User: An isoleucine in a hydrophobic loop stands out on my target, a lantibiotic, and an 85-residue helical minibinder is modelled around it.

Target: MASNFLNKLVGIQPALASCVLTRKVTTCRSDVLCVIQGVSTWEYYVDRDSGIQCTTPTKVKCGC

Starting binder: GALARLVAFLRQELGFTDAEIAAFAEIFSRNRRKNMPRRERIQRIGETDPVEGRRLLDAFNDETQPMNDAFKASVYAVHAAKLAQ

Folding the sequences together gives this model.
């Protein structure tokens, strides 16, 4: 019982933030270098189940 | 507005002079004036036909990416030249 409890604690977190199954999140940001639109679309990926961010946001394009 | 944010970015973050800022502000204003009618038309279409409005907006954004890229490249080219001094 105690060893099963310790093994459970040691192994818990990898399943919660695996970043194996992900989904894309997009956001619209103010962007002064987008001379035409003034805004840009950014994307990042989150763990599908936990929602924990997996990737740094990257700019996709000017305009949203 | 957006021009004010551009001016602040150029002055505060990149250290541009008033003359350099004025040059980029003119480019910004010219591009805005040229492209505003099409943006406004797309907005009006989207008020009654959101699917078509979205399609037209995406096409507009895609077509104008080279202009945005050229503007960004020009800003950072000036910045690089300033850092070399």
């Amino acid at each position: 019982m105690a060893s099963n409890f310790l093994n459970k604690l040691v192994g818990i977190q990898p399943a919660l933030a695996s970043c194996v199954l992900t989904r894309k999140v997009t956001t619209c940001r103010s962007d002064v270098l987008c001379v035409i639109q003034g805004v840009s679309t950014w994307e990042y990926y989150v763990d599908r189940d936990s929602g924990i961010q997996c990737t740094t946001p990257t700019k996709v394009k000017c305009g949203c | 507005g957006a021009l004010a944010r551009l001016v602040a970015f150029l002055r505060q973050e990149l250290g541009f002079t008033d003359a350099e800022i004025a040059a980029f502000a003119e480019i910004f204003s010219r591009n805005r004036r040229k492209n505003m009618p099409r943006r406004e038309r797309i907005q009006r279409i989207g008020e009654t036909d959101p699917v078509e409005g979205r399609r037209l907006l995406d096409a507009f954004n895609d077509e104008t990416q080279p202009m945005n890229d050229a503007f960004k490249a020009s800003v950072y080219a000036v910045h690089a030249a300033k850092l070399a001094q």

How do they meet?

Advisor: That isoleucine, the target's I36, is surrounded by side chains from binder helices 2 and 3. The target's V32, L33 and V35 extend the greasy surface, while its Q37, K59, K61 and the backbone of C62 and C64 offer polar partners. All structures and outcomes here are computed rather than measured, so real binding may differ. Each variant is compared with the template, the best design so far.

User: The binder's F24 and E26, in helix 2, have no steady target contact. Is F24->I + E26->R predicted to engage the target more strongly?

Advisor: No, about as strongly, so the template stays. Neither new residue settles against the target, which probably explains it, although some contacts shift elsewhere.

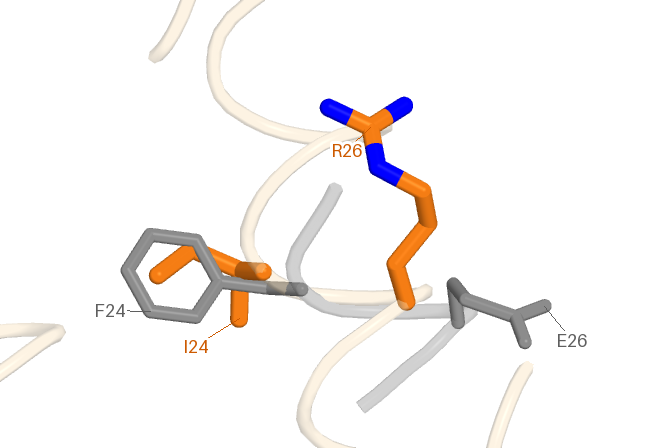
F24->I + E26->R, with old side chains gray and new ones orange; target residues, blue in close-ups, are too distant to appear. In every panel, a dashed line is a polar contact in that particular model; a bond that most other predictions lack is treated as absent in the text.

User: Q65 in helix 3 touches the target's K61 and C62 and hydrogen-bonds to the C62 backbone. If I introduce Q65->E, does predicted binding go down?

Advisor: No, it holds steady, and the edit is not kept. Glutamate loses the packing against C62 but retains the backbone bond and K61 contact, so its similar shape seems sufficient.

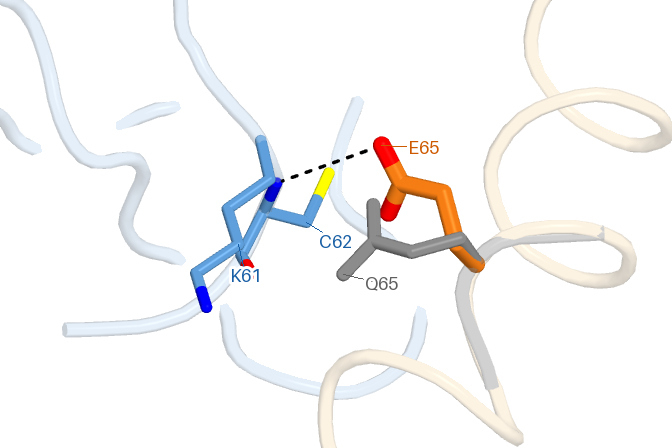
Q65->E beside the target's K61 and C62.

User: Y76 in helix 3 rests on the target's L33. What would you expect Y76->R to do to binding, if anything?

Advisor: Probably weaken it. Arginine finds no steady contact, and the binder's R5 and N68 lose touch with the target's S30 and I36, respectively. An aromatic ring likely covers leucine better than a flexible, charged chain does.

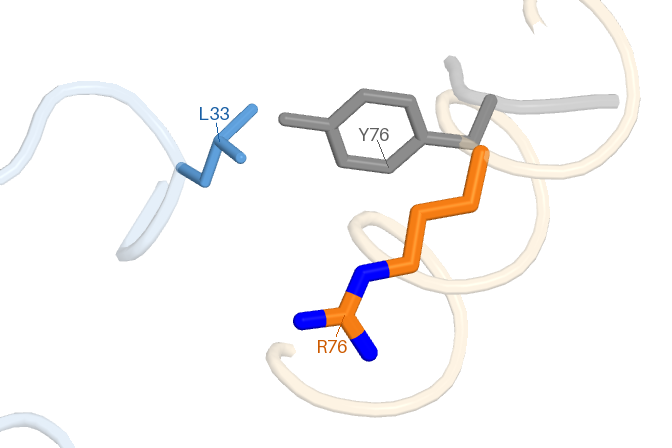
Y76->R beside the target's L33.

User: In helix 3, T64 touches the target's I36 and hydrogen-bonds to Q37, while F71 lies against its L33 and V35. Does the T64->H + F71->Q variant lose predicted affinity?

Advisor: Yes, a great deal is predicted to be lost. The binder cannot be placed reliably, so its new contacts are unknown. Taking a ring off the hydrophobic loop could be costly, as could crowding in a histidine, but the edits cannot be separated.

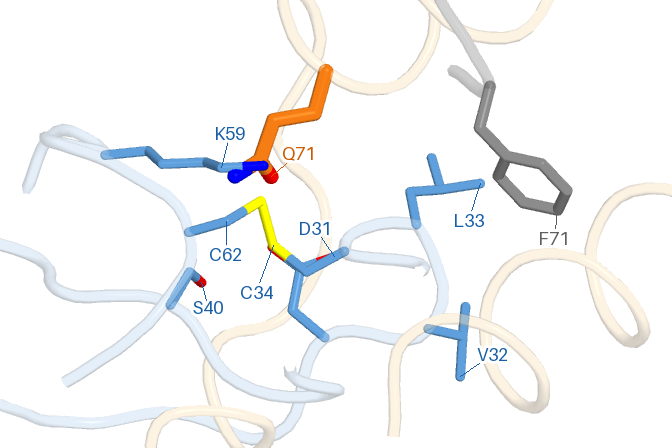
F71->Q, with the variant laid onto the earlier design's pose, near target residues including V32, L33 and C34.

User: R54 in helix 3 hydrogen-bonds to the backbone of the target's C64. Will R54->S strengthen the modelled engagement?

Advisor: No, it is expected to bind less strongly. Serine makes no lasting contact, probably because it is too short to reach the end of the target chain.

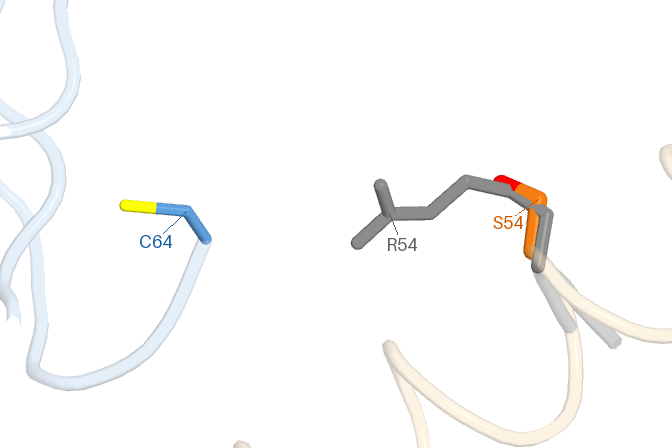
R54->S beside the target's C64.

User: L57 in helix 3 only grazes that same C64. If I introduce L57->V, does computed binding drop?

Advisor: No, it holds steady, and the template is unchanged. Valine also just brushes C64, suggesting that neither side chain contributes much.

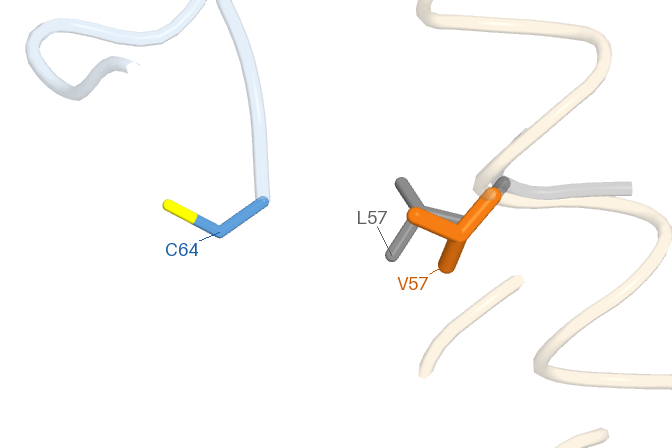
L57->V beside the target's C64.

User: F28 in helix 2 meets the target's V35, and T64 in helix 3 meets its I36 and Q37. What do you expect F28->Y + T64->I to do to binding?

Advisor: Probably nothing, so neither edit is kept. Tyrosine still covers V35, and isoleucine touches I36 but cannot hydrogen-bond to Q37. Among other shifts, the binder's R32 and R39 gain contact with I36, which may offset the loss.

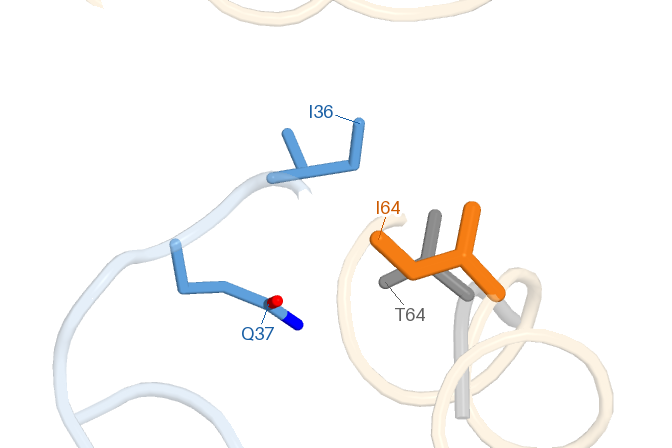
T64->I beside the target's I36 and Q37.

User: K72 in helix 3 leans on the target's L33, close to its positively charged K59. Does the K72->E variant lose predicted affinity?

Advisor: No, it gains predicted affinity and becomes the template. Glutamate keeps the L33 contact and forms a salt bridge with K59, so repulsion likely turns into attraction. The binder's R32 also settles against the target's V35 and I36 and bonds to the V35 backbone, while some other contacts fade.

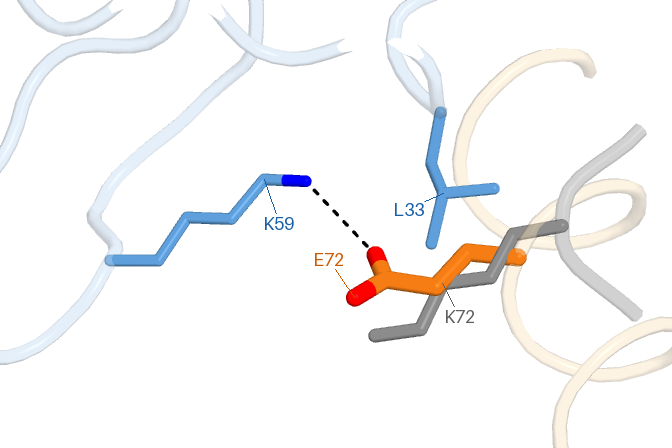
K72->E beside the target's L33 and K59.

User: In this template, R39 in helix 2 touches the target's I36, and N61 in helix 3 hydrogen-bonds to its Q37. Is R39->H + N61->D expected to engage more strongly?

Advisor: Yes, more strongly, and both edits enter the template. Histidine still meets I36 and aspartate still bonds to Q37, so the contacts do not explain the predicted gain.

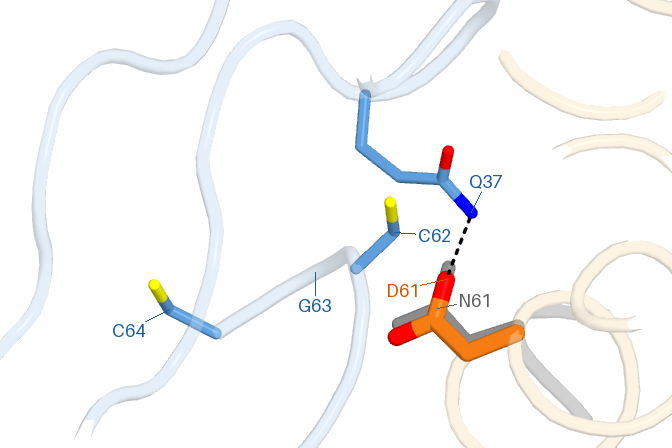
N61->D beside the target's Q37, C62, G63 and C64.

User: M67 in helix 3 now spans the target's V35 and I36. If I introduce M67->I, does predicted binding go down?

Advisor: Yes, it drops. Isoleucine reaches only I36, and the binder's H39 loses that residue, though other contacts form. Methionine's longer, flexible chain probably follows the loop better than a branched one.

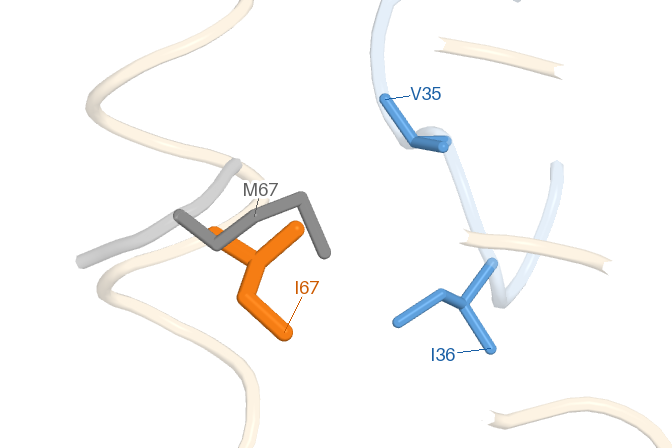
M67->I beside the target's V35 and I36.

User: The binder's R54 bonds to the target's C64 backbone, near the like-charged K61. N68, also in helix 3, touches the target's C34 and C62 and hydrogen-bonds to Q37 and the V35 backbone. What would you expect from R54->V + N68->K?

Advisor: Probably much weaker binding. Valine has no steady contact, lysine retains only C62, and the binder's T64 loses its Q37 bond. Lysine likely cannot replace a compact amide that both donates and accepts hydrogen bonds, but losing R54 may share the blame.

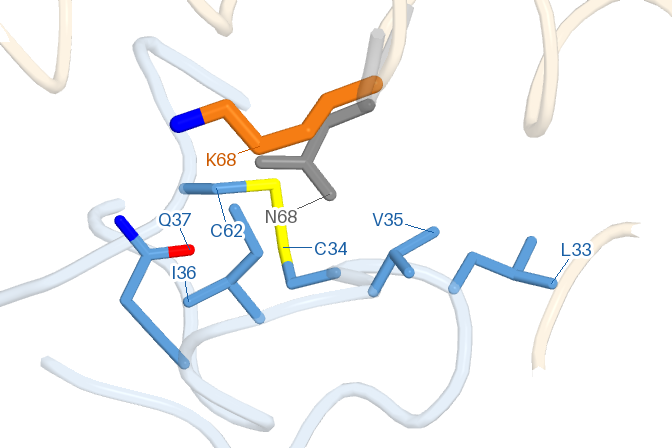
N68->K among the target's L33, C34, V35, I36, Q37 and C62.

User: L6 in helix 1 sits against the target's V32. Does the L6->Y variant lose modelled affinity?

Advisor: Yes, the predicted loss is large. Tyrosine only skims V32 and L33, the binder's M67 and N68 let go of the target's V35, and its F71 leaves L33. The larger ring probably fits poorly and disturbs the neighbouring packing.

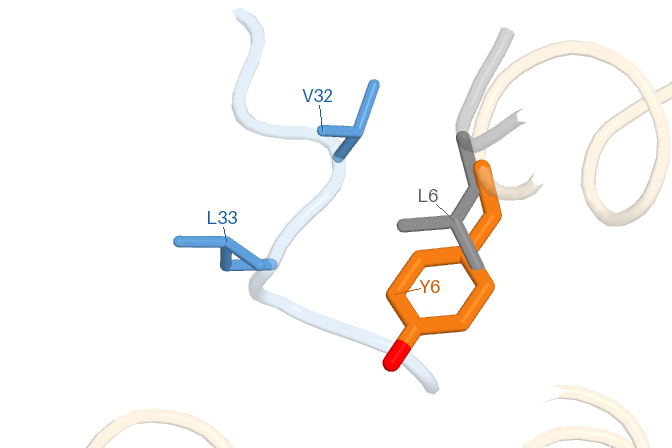
L6->Y beside the target's V32 and L33.

User: F60 in helix 3 contacts the target's I36. Is F60->E predicted to tighten binding?

Advisor: No, it binds about as strongly in the prediction, and the template stays. Glutamate hardly reaches I36, but the binder's M36 and T64 gain contact with it and may compensate.

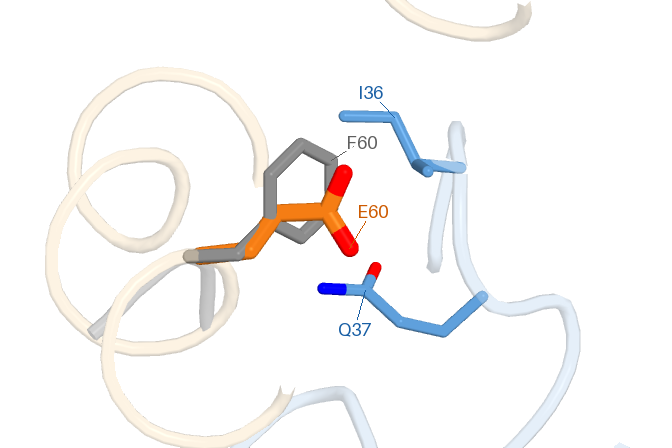
F60->E beside the target's I36 and Q37.

User: F28 in helix 2 covers the target's V35. If I introduce F28->E, does expected binding fall?

Advisor: Yes, it falls. Glutamate still touches V35, but the binder's R32 and M67 stop packing there and its N68 loses the backbone bond. Since tyrosine is tolerated in an earlier paired edit, this spot seems to prefer a ring to a negative charge.

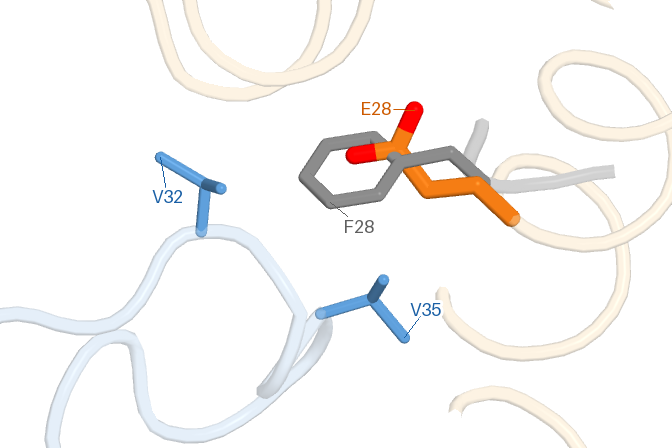
F28->E beside the target's V32 and V35.

User: In helix 3, R54 and Q65 hydrogen-bond to the target's backbone at C64 and C62, respectively, and Q65 touches its K61. What should I expect R54->L + Q65->I to do to binding?

Advisor: Probably weaken it greatly. No trustworthy arrangement of the complex emerges. Neither new side chain can hydrogen-bond, which plausibly frees the target's tail, though each edit's share is unknown.

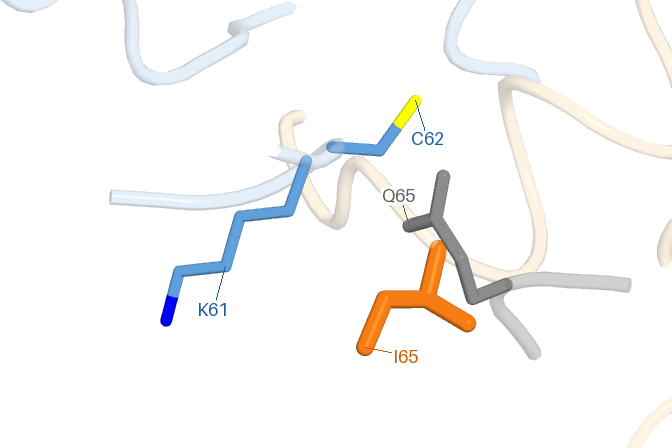
Q65->I, with the variant laid onto the earlier design's pose, beside the target's K61 and C62.

User: D61 in helix 3 hydrogen-bonds to the target's Q37. Does reverting it with D61->N cost predicted affinity?

Advisor: No, predicted affinity is preserved, and the template keeps D61. Asparagine also bonds to Q37, so the charge seems unnecessary. That makes R39->H the likelier source of the earlier paired gain.

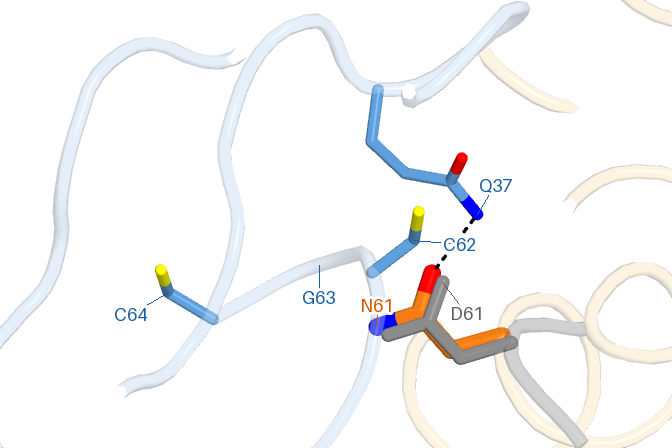
D61->N beside the target's Q37, C62, G63 and C64.

User: N35 in helix 2 lies against the target's I36. Will N35->V give stronger modelled engagement?

Advisor: No, weaker. Valine still touches I36, while the binder's M67 loses that contact and its M36 gains it. The contacts offer no clear cause, though a branched valine may sit less comfortably in this helix.

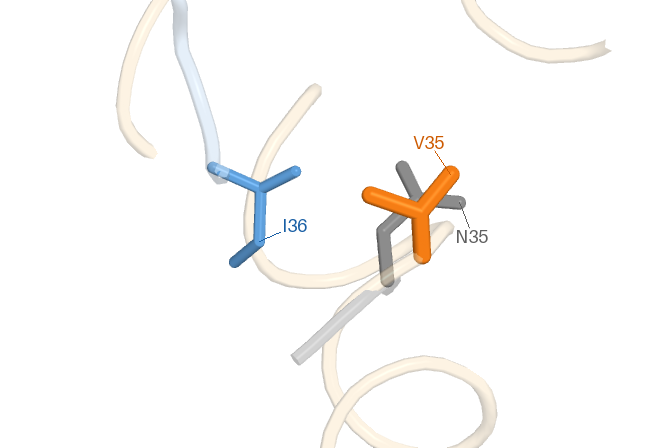
N35->V beside the target's I36.

User: E72 in helix 3 touches the target's L33 and pairs with its K59. Does the E72->L variant lose computed affinity?

Advisor: Yes, it is predicted to lose a great deal. Leucine keeps L33 but gives up the salt bridge, and a new one between the binder's D58 and the target's K61 does not make up for it. With both lysine and leucine faring worse than glutamate, negative charge appears to be what matters here.

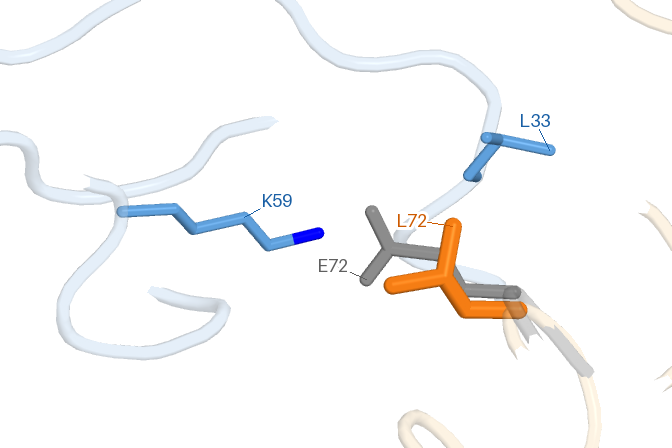
E72->L beside the target's L33 and K59.

User: Which design is best overall?

Advisor: The one carrying R39->H + N61->D + K72->E, which is predicted to be far better than the start and has a confidently modelled interface.

Its sequence: GALARLVAFLRQELGFTDAEIAAFAEIFSRNRRKNMPRHERIQRIGETDPVEGRRLLDAFDDETQPMNDAFEASVYAVHAAKLAQ

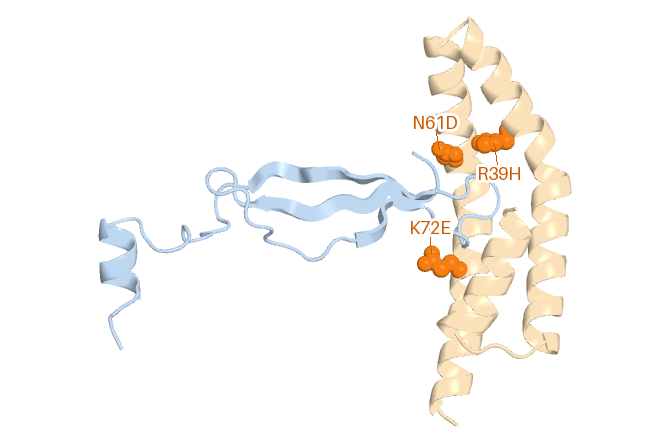
The whole final complex, with the target pale blue, the binder pale orange and side chains that differ from the start as orange spheres.

User: What does this target want from a binder?

Advisor: The predictions favor closely fitted hydrophobic cover for the target's V32, L33, V35 and I36. On the binder, that means leucine at 6, aromatic rings at 28 and 76 and a flexible methionine at 67. F9, F71 and V75 also line this surface, though none is tested alone. Asparagine at 35, and probably histidine at 39, are favored beside the target's I36.

Around that patch, they favor glutamate at binder position 72, facing the target's K59, and hydrogen bonds to the target's backbone from a long arginine at 54, glutamine or glutamate at 65 and, on paired evidence only, asparagine at 68. Binder position 61 can meet the target's Q37 with aspartate or asparagine, and positions 24, 26, 57 and 60 tolerate the edits tried.

The predictions disfavor a bulky ring at 6, negative charge at 28, arginine at 76, beta-branched side chains at 35 or 67, a short residue at 54, and giving up the acid at 72.